The surface that the binder covers on its target, the exodeoxyribonuclease 7 small subunit from Streptosporangiaceae, is mostly helical. It is rich in glutamate, with basic residues, glutamines and a few aliphatic side chains interspersed. Every structure here is computed, and each verdict on binding expresses the predicted quality of an interface, with no experiment behind it.

The target sequence is: MASRVGDVAEDKQTPSYEQAREELTEVVRRLETGGLTLEQSIELWERGEKLAALCEEWLQGARVKLAAAMAQRQEPQANGSDEAPF

The binder is a nanobody (VHH), and it starts as: QVQLQESGGGLVQAGGSLRLSCAASGSISSKYDVTWYRQAPGKQREWVATMYGKETPLYASSVEGRFTLSRDNAKNTVYLQMNSLKPEDTAVYYCNLEEDGKVYWGQGTQVTVSS

The two are predicted to dock like this:
Amino acid sequence: MASRVGDVAEDKQTPSYEQAREELTEVVRRLETGGLTLEQSIELWERGEKLAALCEEWLQGARVKLAAAMAQRQEPQANGSDEAPF
Amino acid sequence: QVQLQESGGGLVQAGGSLRLSCAASGSISSKYDVTWYRQAPGKQREWVATMYGKETPLYASSVEGRFTLSRDNAKNTVYLQMNSLKPEDTAVYYCNLEEDGKVYWGQGTQVTVSS
């Protein structure tokens, strides 16, 4: 059994970034394909908004962690180009 | 308030089929989404498929064409029909139900596909 401390970040009540991103990709693809009723489109749009918010929350957390790691590694002044894409 | 019970897992040979059920009990409206996730040993949990509302299924590319969602509203049950199973489909399968911002998880059911 994996350590409970190591598994806290995989809260079962909140989808992981990879789960949310993959589902969001398919929501968008389905909306772009067309052929949905208005009700179906609204349902998918609402789901897509929730998934996008989850993805943004995860990405913002990753940006904070990356910035901290880069600051720890650099003694001279960091410039903006060292913020590397994530 | 809502409780989920998964069932239908088991051992099956490659190429075989299984049907998973996610049954919801308790006070639940007719508007909810059900998602299946799976997690193989040593791997991250991955999204498998979502039944959004009553009629709008979406599938991960790895299972599209082989897995089919359906929903029995009278029983508040969502089914995942898994056909043409492969050893890489081996995992614990979890259902997740979301209703009005409330999220419920099942305990998981093991699916094992032997080659």

Residues are numbered sequentially along each chain, not by an antibody scheme. Each mutant is compared with the parent, meaning the best design so far. The first parent is the starting nanobody, which has no reliable placement on the target.

Y52R, in the binder's CDR2, is predicted to diminish binding. It exchanges an aromatic ring for a flexible, positively charged side chain. Arginine might seem suited to an acidic surface, but neither parent nor mutant docks convincingly, so no contact can account for the decline.

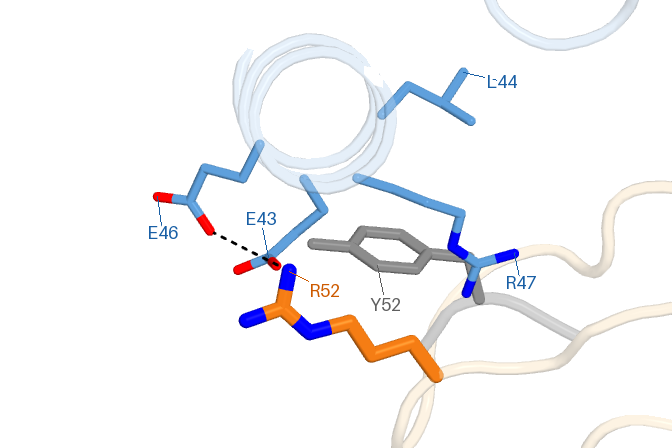
Y52R near target Glu43, Leu44, Glu46 and Arg47, with the old side chain gray, the new one orange and the target's residues blue. Each close-up shows one of several predicted models, with close polar atoms joined by dashes; a bond that most other predictions lack is treated as absent in the text.

With L58D, also in CDR2, predicted binding diminishes. A hydrophobic side chain gives way to a carboxylate, which is costly to bury, although the placement is too uncertain to show whether that matters.

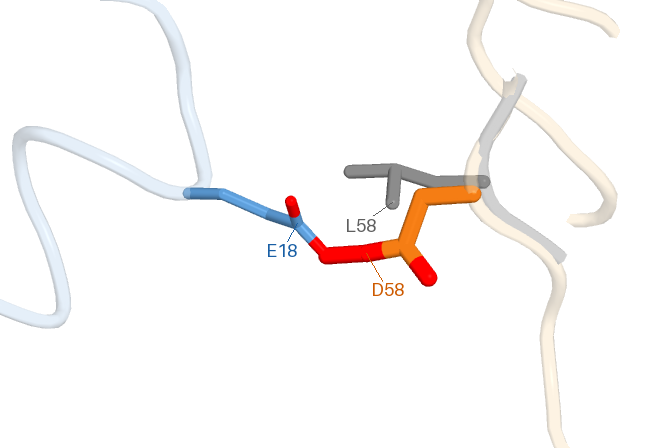
L58D near target Glu18, with the old binder overlaid on the new pose.

T50I+Y52D+L58F is expected to diminish binding. It makes two CDR2 positions more hydrophobic and puts an acid between them. The complex remains ill defined, and the effects of the three swaps cannot be separated.

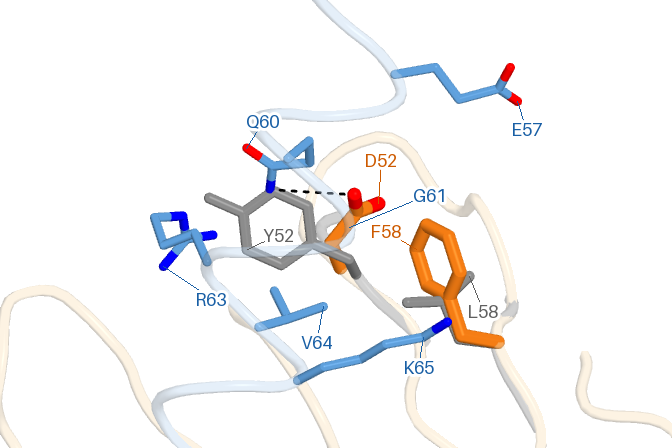
L58F and Y52D with target Glu57, Gln60, Arg63 and Val64, the old binder overlaid on the new pose.

The CDR2 mutant Y52P+L58D+Y59H is predicted to bind less well than the parent. Proline restricts the backbone and removes its amide hydrogen, while the other swaps make the loop more polar. No dependable interface emerges.

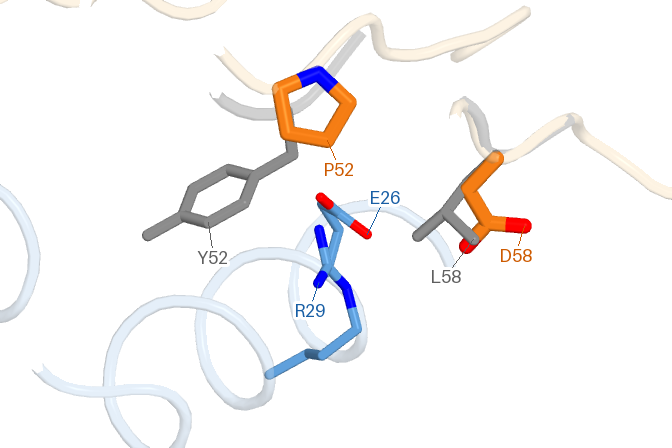
L58D and Y52P with target Glu26 and Arg29, the old binder overlaid on the new pose.

Y52K diminishes predicted binding. Like arginine, lysine brings a positive charge to this position without settling the nanobody on the target, which suggests that opposite charge alone is insufficient here.

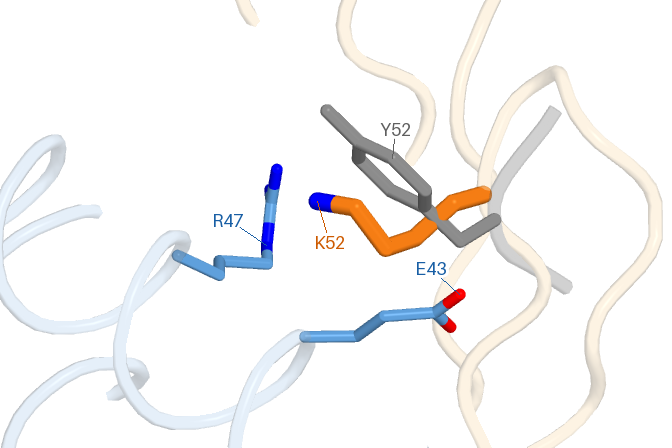
Y52K near target Glu43 and Arg47, with the old binder overlaid on the new pose.

For K31R+Y52K+E55P, the prediction is diminished binding. The CDR1 swap preserves a positive charge, while CDR2 gains a base and loses an acid. Even this more positive binder finds no secure position.

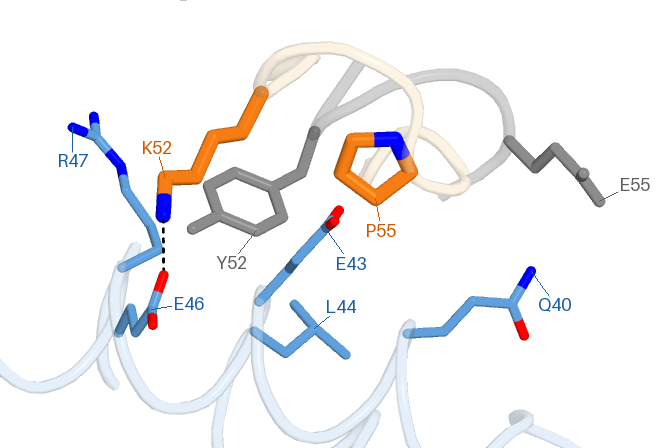
Y52K and E55P with target Gln40, Glu43, Leu44, Glu46 and Arg47.

Y52E+E55N+E98S is predicted to diminish binding. It shifts an acid along CDR2 and removes another from CDR3, but the docking stays too doubtful to reveal a cause.

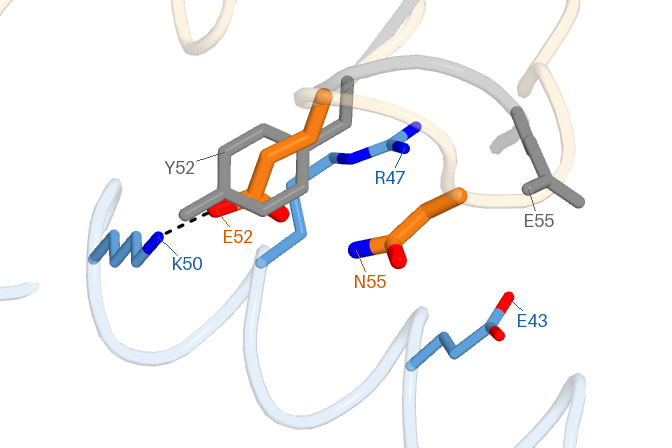
Y52E and E55N with target Glu43, Arg47 and Lys50, the old binder overlaid on the new pose.

Modelled binding falls with K31L+Y52N+L58I. CDR1 loses a charge, and CDR2 receives a small amide and a differently branched hydrophobic residue. Again there are no trustworthy contacts to interpret.

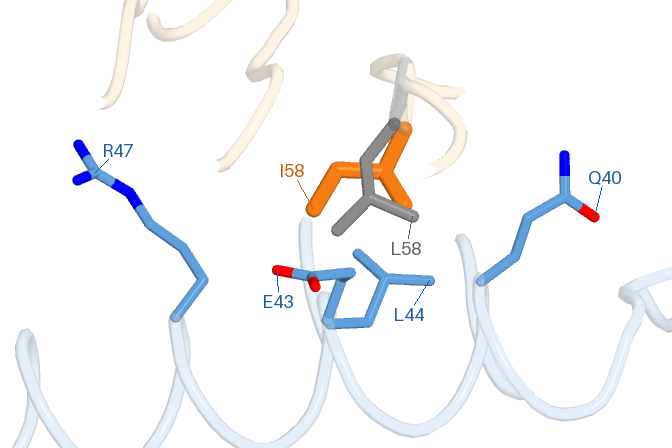
L58I near target Gln40, Glu43, Leu44 and Arg47, with the old binder overlaid on the new pose.

Y52R+G53N+Y59F is expected to diminish binding. Here the arginine is accompanied by an amide in place of a CDR2 glycine and by the loss of a tyrosine hydroxyl. These additions leave the nanobody's position unresolved.

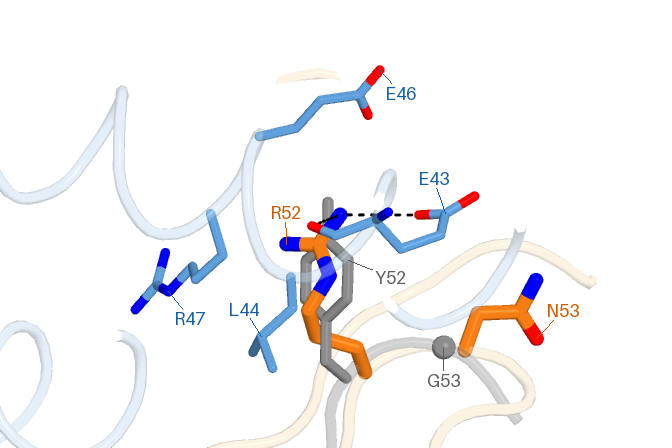
Y52R and G53N with target Glu43, Leu44, Glu46 and Arg47.

T35N+Y52D+L58D lowers predicted binding. Alongside an amide in CDR1, it adds two carboxylates to CDR2. Repulsion from the acidic target is conceivable, but without a credible complex it is conjecture, and the starting nanobody remains the parent.

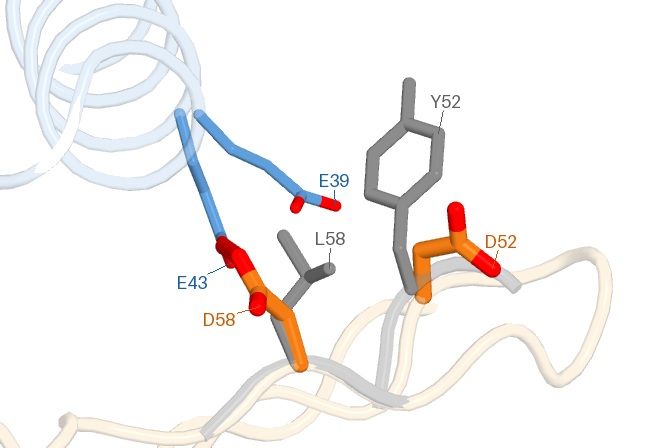
L58D and Y52D with target Glu39 and Glu43, the old binder overlaid on the new pose.

G53S is predicted to boost binding greatly, and the mutant becomes the parent. The nanobody now has a defined placement, in which its Ser53 hydrogen-bonds to target Glu43 through both backbone and side chain. A small hydroxyl is a good donor to a carboxylate, and serine may also steady a loop that glycine leaves flexible.

The rest of the interface can now be read as well. Binder Tyr52 hydrogen-bonds to target Glu23 and lies against Glu43, Leu44 and Arg47. Binder Lys54 forms a salt bridge with target Glu39, binder Leu58 rests on target Glu26, Val27 and Arg30, and binder Glu98 pairs with target Arg47 and Lys50.

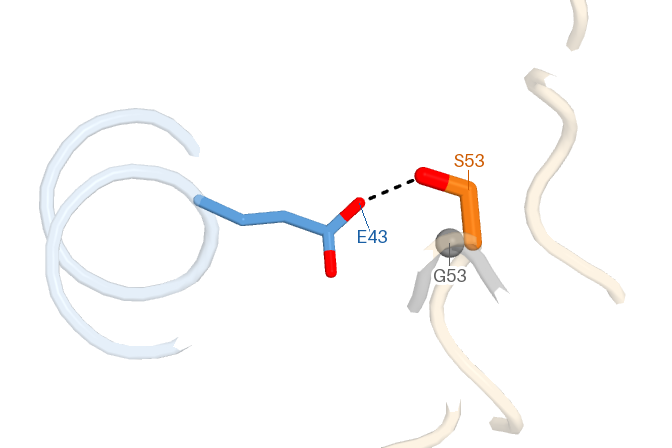
G53S beside target Glu43.

Y52H is predicted to diminish binding sharply. The parent's tyrosine reaches target Glu23 with a hydrogen bond while covering Leu44 and parts of Glu43 and Arg47, whereas with histidine the placement becomes unreliable. The shorter, more polar ring probably cannot do both jobs. Every earlier mutant that replaced this tyrosine also fell behind its parent, although none had a defined interface.

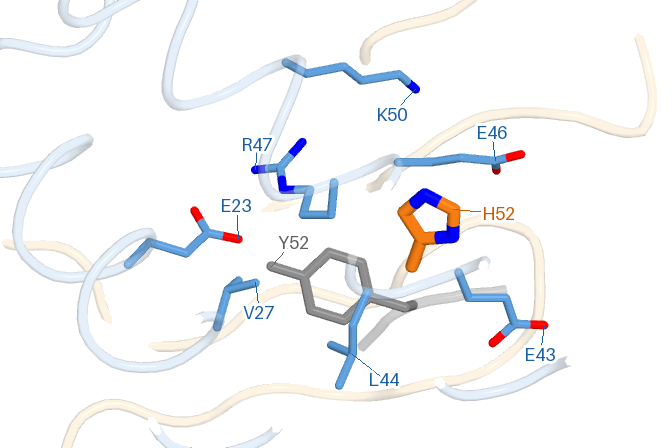
Y52H among target Glu23, Val27, Glu43, Leu44 and Arg47.

A large drop in predicted binding follows Y52W+K54Q+T56R, which no longer docks with any certainty. Tryptophan is bulkier than tyrosine and lacks its hydroxyl, glutamine cannot form the lysine's salt bridge with target Glu39, and arginine replaces a threonine that only grazes target Arg30, Leu36, Gln40 and Leu44. Any of the three could contribute.

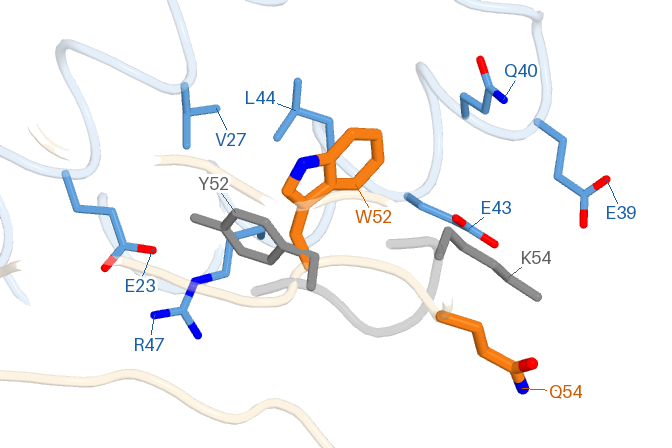
Y52W and K54Q with target Glu23, Glu39, Gln40, Glu43, Leu44 and Arg47.

Y52W+L58F+Y59R is also expected to diminish binding severely, and the defined placement disappears. Larger rings replace both the tyrosine that bonds to target Glu23 and the leucine over target Val27, while binder Tyr59 has only a glancing contact with target Glu26 to lose. The tryptophan shared with the previous mutant is a suspect, but it is never tested alone.

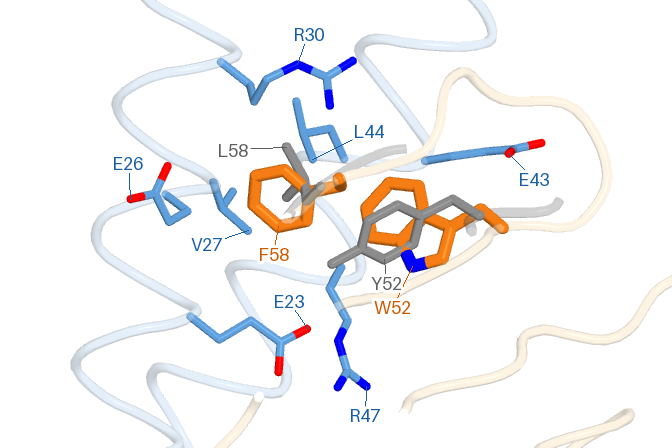
Y52W and L58F with target Glu23, Glu26, Val27, Arg30, Leu44 and Arg47.

P57A+L58T+E98D is predicted to boost binding, and all three swaps pass into the new parent. Binder Ala57 brushes target Arg30, where proline makes no steady contact. Thr58 keeps the leucine's packing against target Glu26 and Val27 but not Arg30. In CDR3, the shorter Asp98 gives up the salt bridges to target Arg47 and Lys50 and only skims the latter.

Elsewhere, binder Thr56 settles against target Gln40, binder Arg45 loses a hydrogen bond to the backbone of target Asp11, and binder Lys54 stops packing against Glu39 while keeping its salt bridge. With so much lost, the contacts do not readily explain the gain. CDR2 may sit more comfortably without the proline and with a smaller residue at 58, but no single swap can be credited.

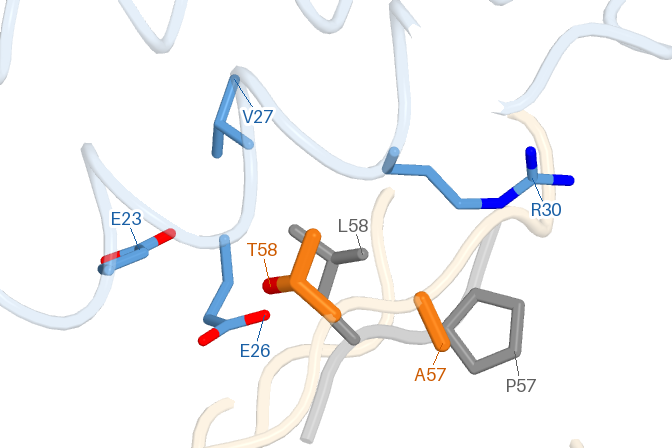
L58T and P57A with target Glu23, Glu26, Val27 and Arg30.

With K54G, binding is predicted to diminish. Glycine retains the backbone hydrogen bonds to target Gln40 and Glu43, but loses the lysine's packing against them and its salt bridge with Glu39. New packing between binder framework Trp105 and target Gln13 does not make up the difference. The long side chain appears to add something that the backbone cannot supply.

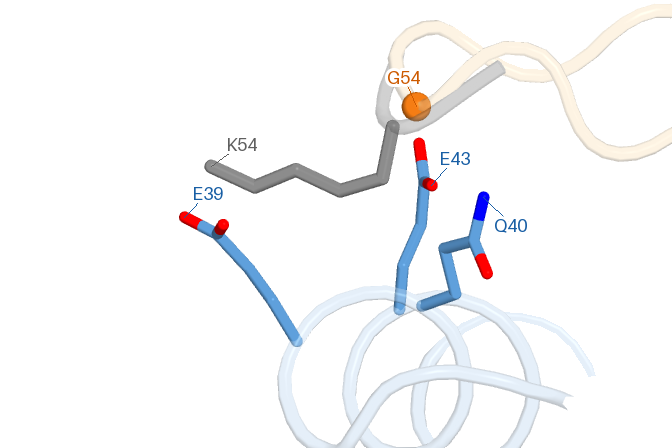
K54G beside target Glu39, Gln40 and Glu43.

T58S diminishes predicted binding by a wide margin. Threonine packs against target Glu26 and Val27, whereas serine makes only faint contact with these and Arg30, and a new backbone hydrogen bond from binder Ala57 to Arg30 fails to compensate. The two side chains differ by one methyl group, so nonpolar contact, which leucine also provides, is probably what this patch needs.

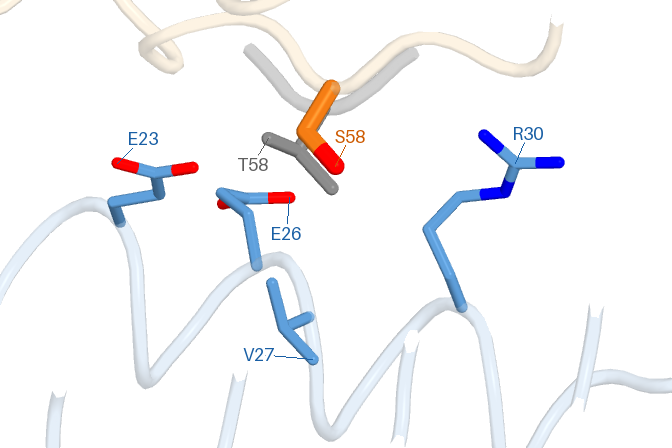
T58S near target Glu23, Glu26, Val27 and Arg30.

Y52F+S53Y+T58F is expected to diminish binding drastically, leaving no credible complex. It removes the hydroxyl suited to bonding with target Glu23, replaces the compact serine at target Glu43 with a large ring, and sets another ring at the position facing Val27. Lost hydrogen bonds and crowding are both plausible causes, and this mutant cannot distinguish them.

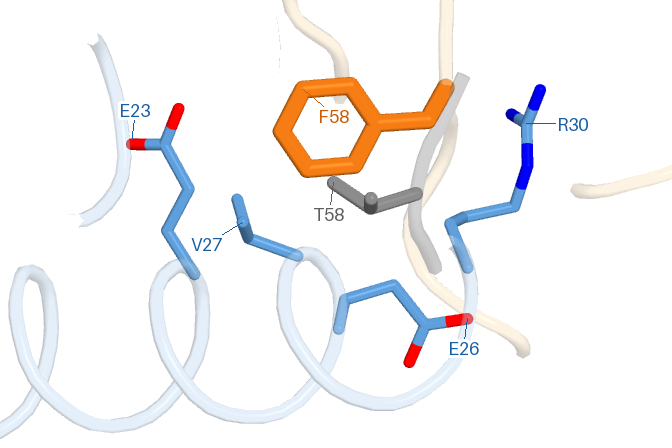
T58F near target Glu23, Glu26, Val27 and Arg30.

Y59R leaves predicted binding essentially unchanged, and the parent is retained. Arginine, like tyrosine, makes only marginal contact with target Glu26, so its charge finds no firm partner. The salt bridge between binder Lys54 and target Glu39 disappears without evident cost, which suggests that the penalty for K54G may owe more to lost packing or a looser loop than to lost charge.

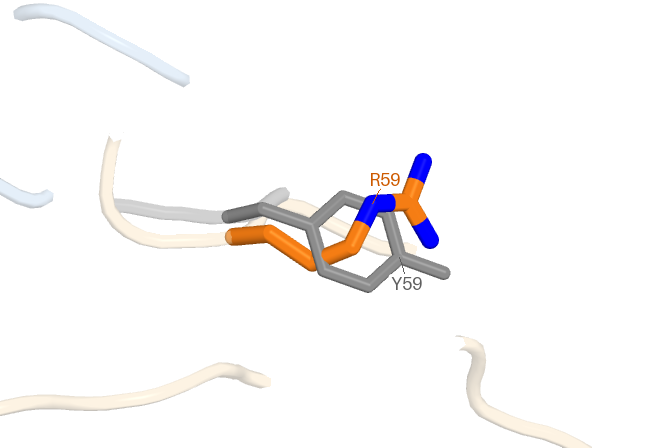
Y59R, with no target residue close enough to be drawn.

The best design overall is therefore G53S+P57A+L58T+E98D. It is predicted to bind far better than the starting nanobody, although confidence in its interface is only moderate.

Its sequence is: QVQLQESGGGLVQAGGSLRLSCAASGSISSKYDVTWYRQAPGKQREWVATMYSKETATYASSVEGRFTLSRDNAKNTVYLQMNSLKPEDTAVYYCNLDEDGKVYWGQGTQVTVSS

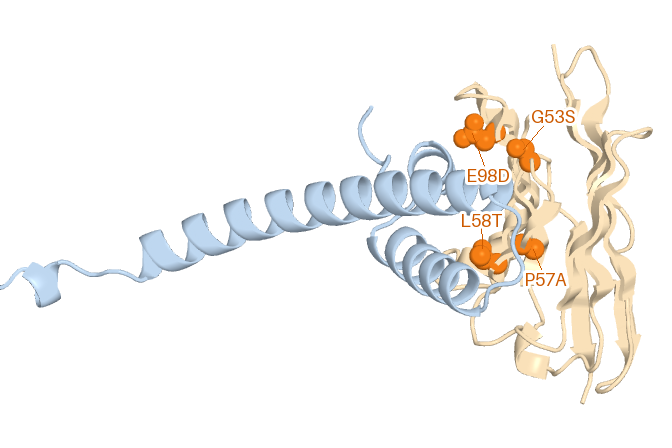
The whole final complex, with the target pale blue, the binder pale orange and the side chains that differ from the start as orange spheres.

On this target, the predictions favor an interface carried by CDR2. They favor tyrosine at binder position 52, bonding to target Glu23 while packing on Glu43, Leu44 and Arg47, and a small hydrogen-bond donor, serine, at 53 facing Glu43. Position 54 does better with lysine, lying along target Gln40 and Glu43, than with glycine. Position 58 suits a modestly sized side chain with nonpolar surface for target Glu26 and Val27, as threonine offers in the company of Ala57 and Asp98. Binder Thr56 adds packing on target Gln40, while position 59 accepts either tyrosine or arginine.

The binder's framework completes the modelled interface, though no swap tests it: Tyr37 and Arg45 meet target Gln19, Trp47 spans Gln19, Glu22, Glu23 and Glu26, and Trp105 rests on Lys12. Binder Asp33, in CDR1, sits near the like charge of target Glu43, a possible liability that is also untested. The predictions argue against replacing Tyr52, stripping the side chain from 54, trimming 58 to serine, or loading CDR2 with several bulky swaps at once. They give no support to adding positive charge simply because the target is acidic.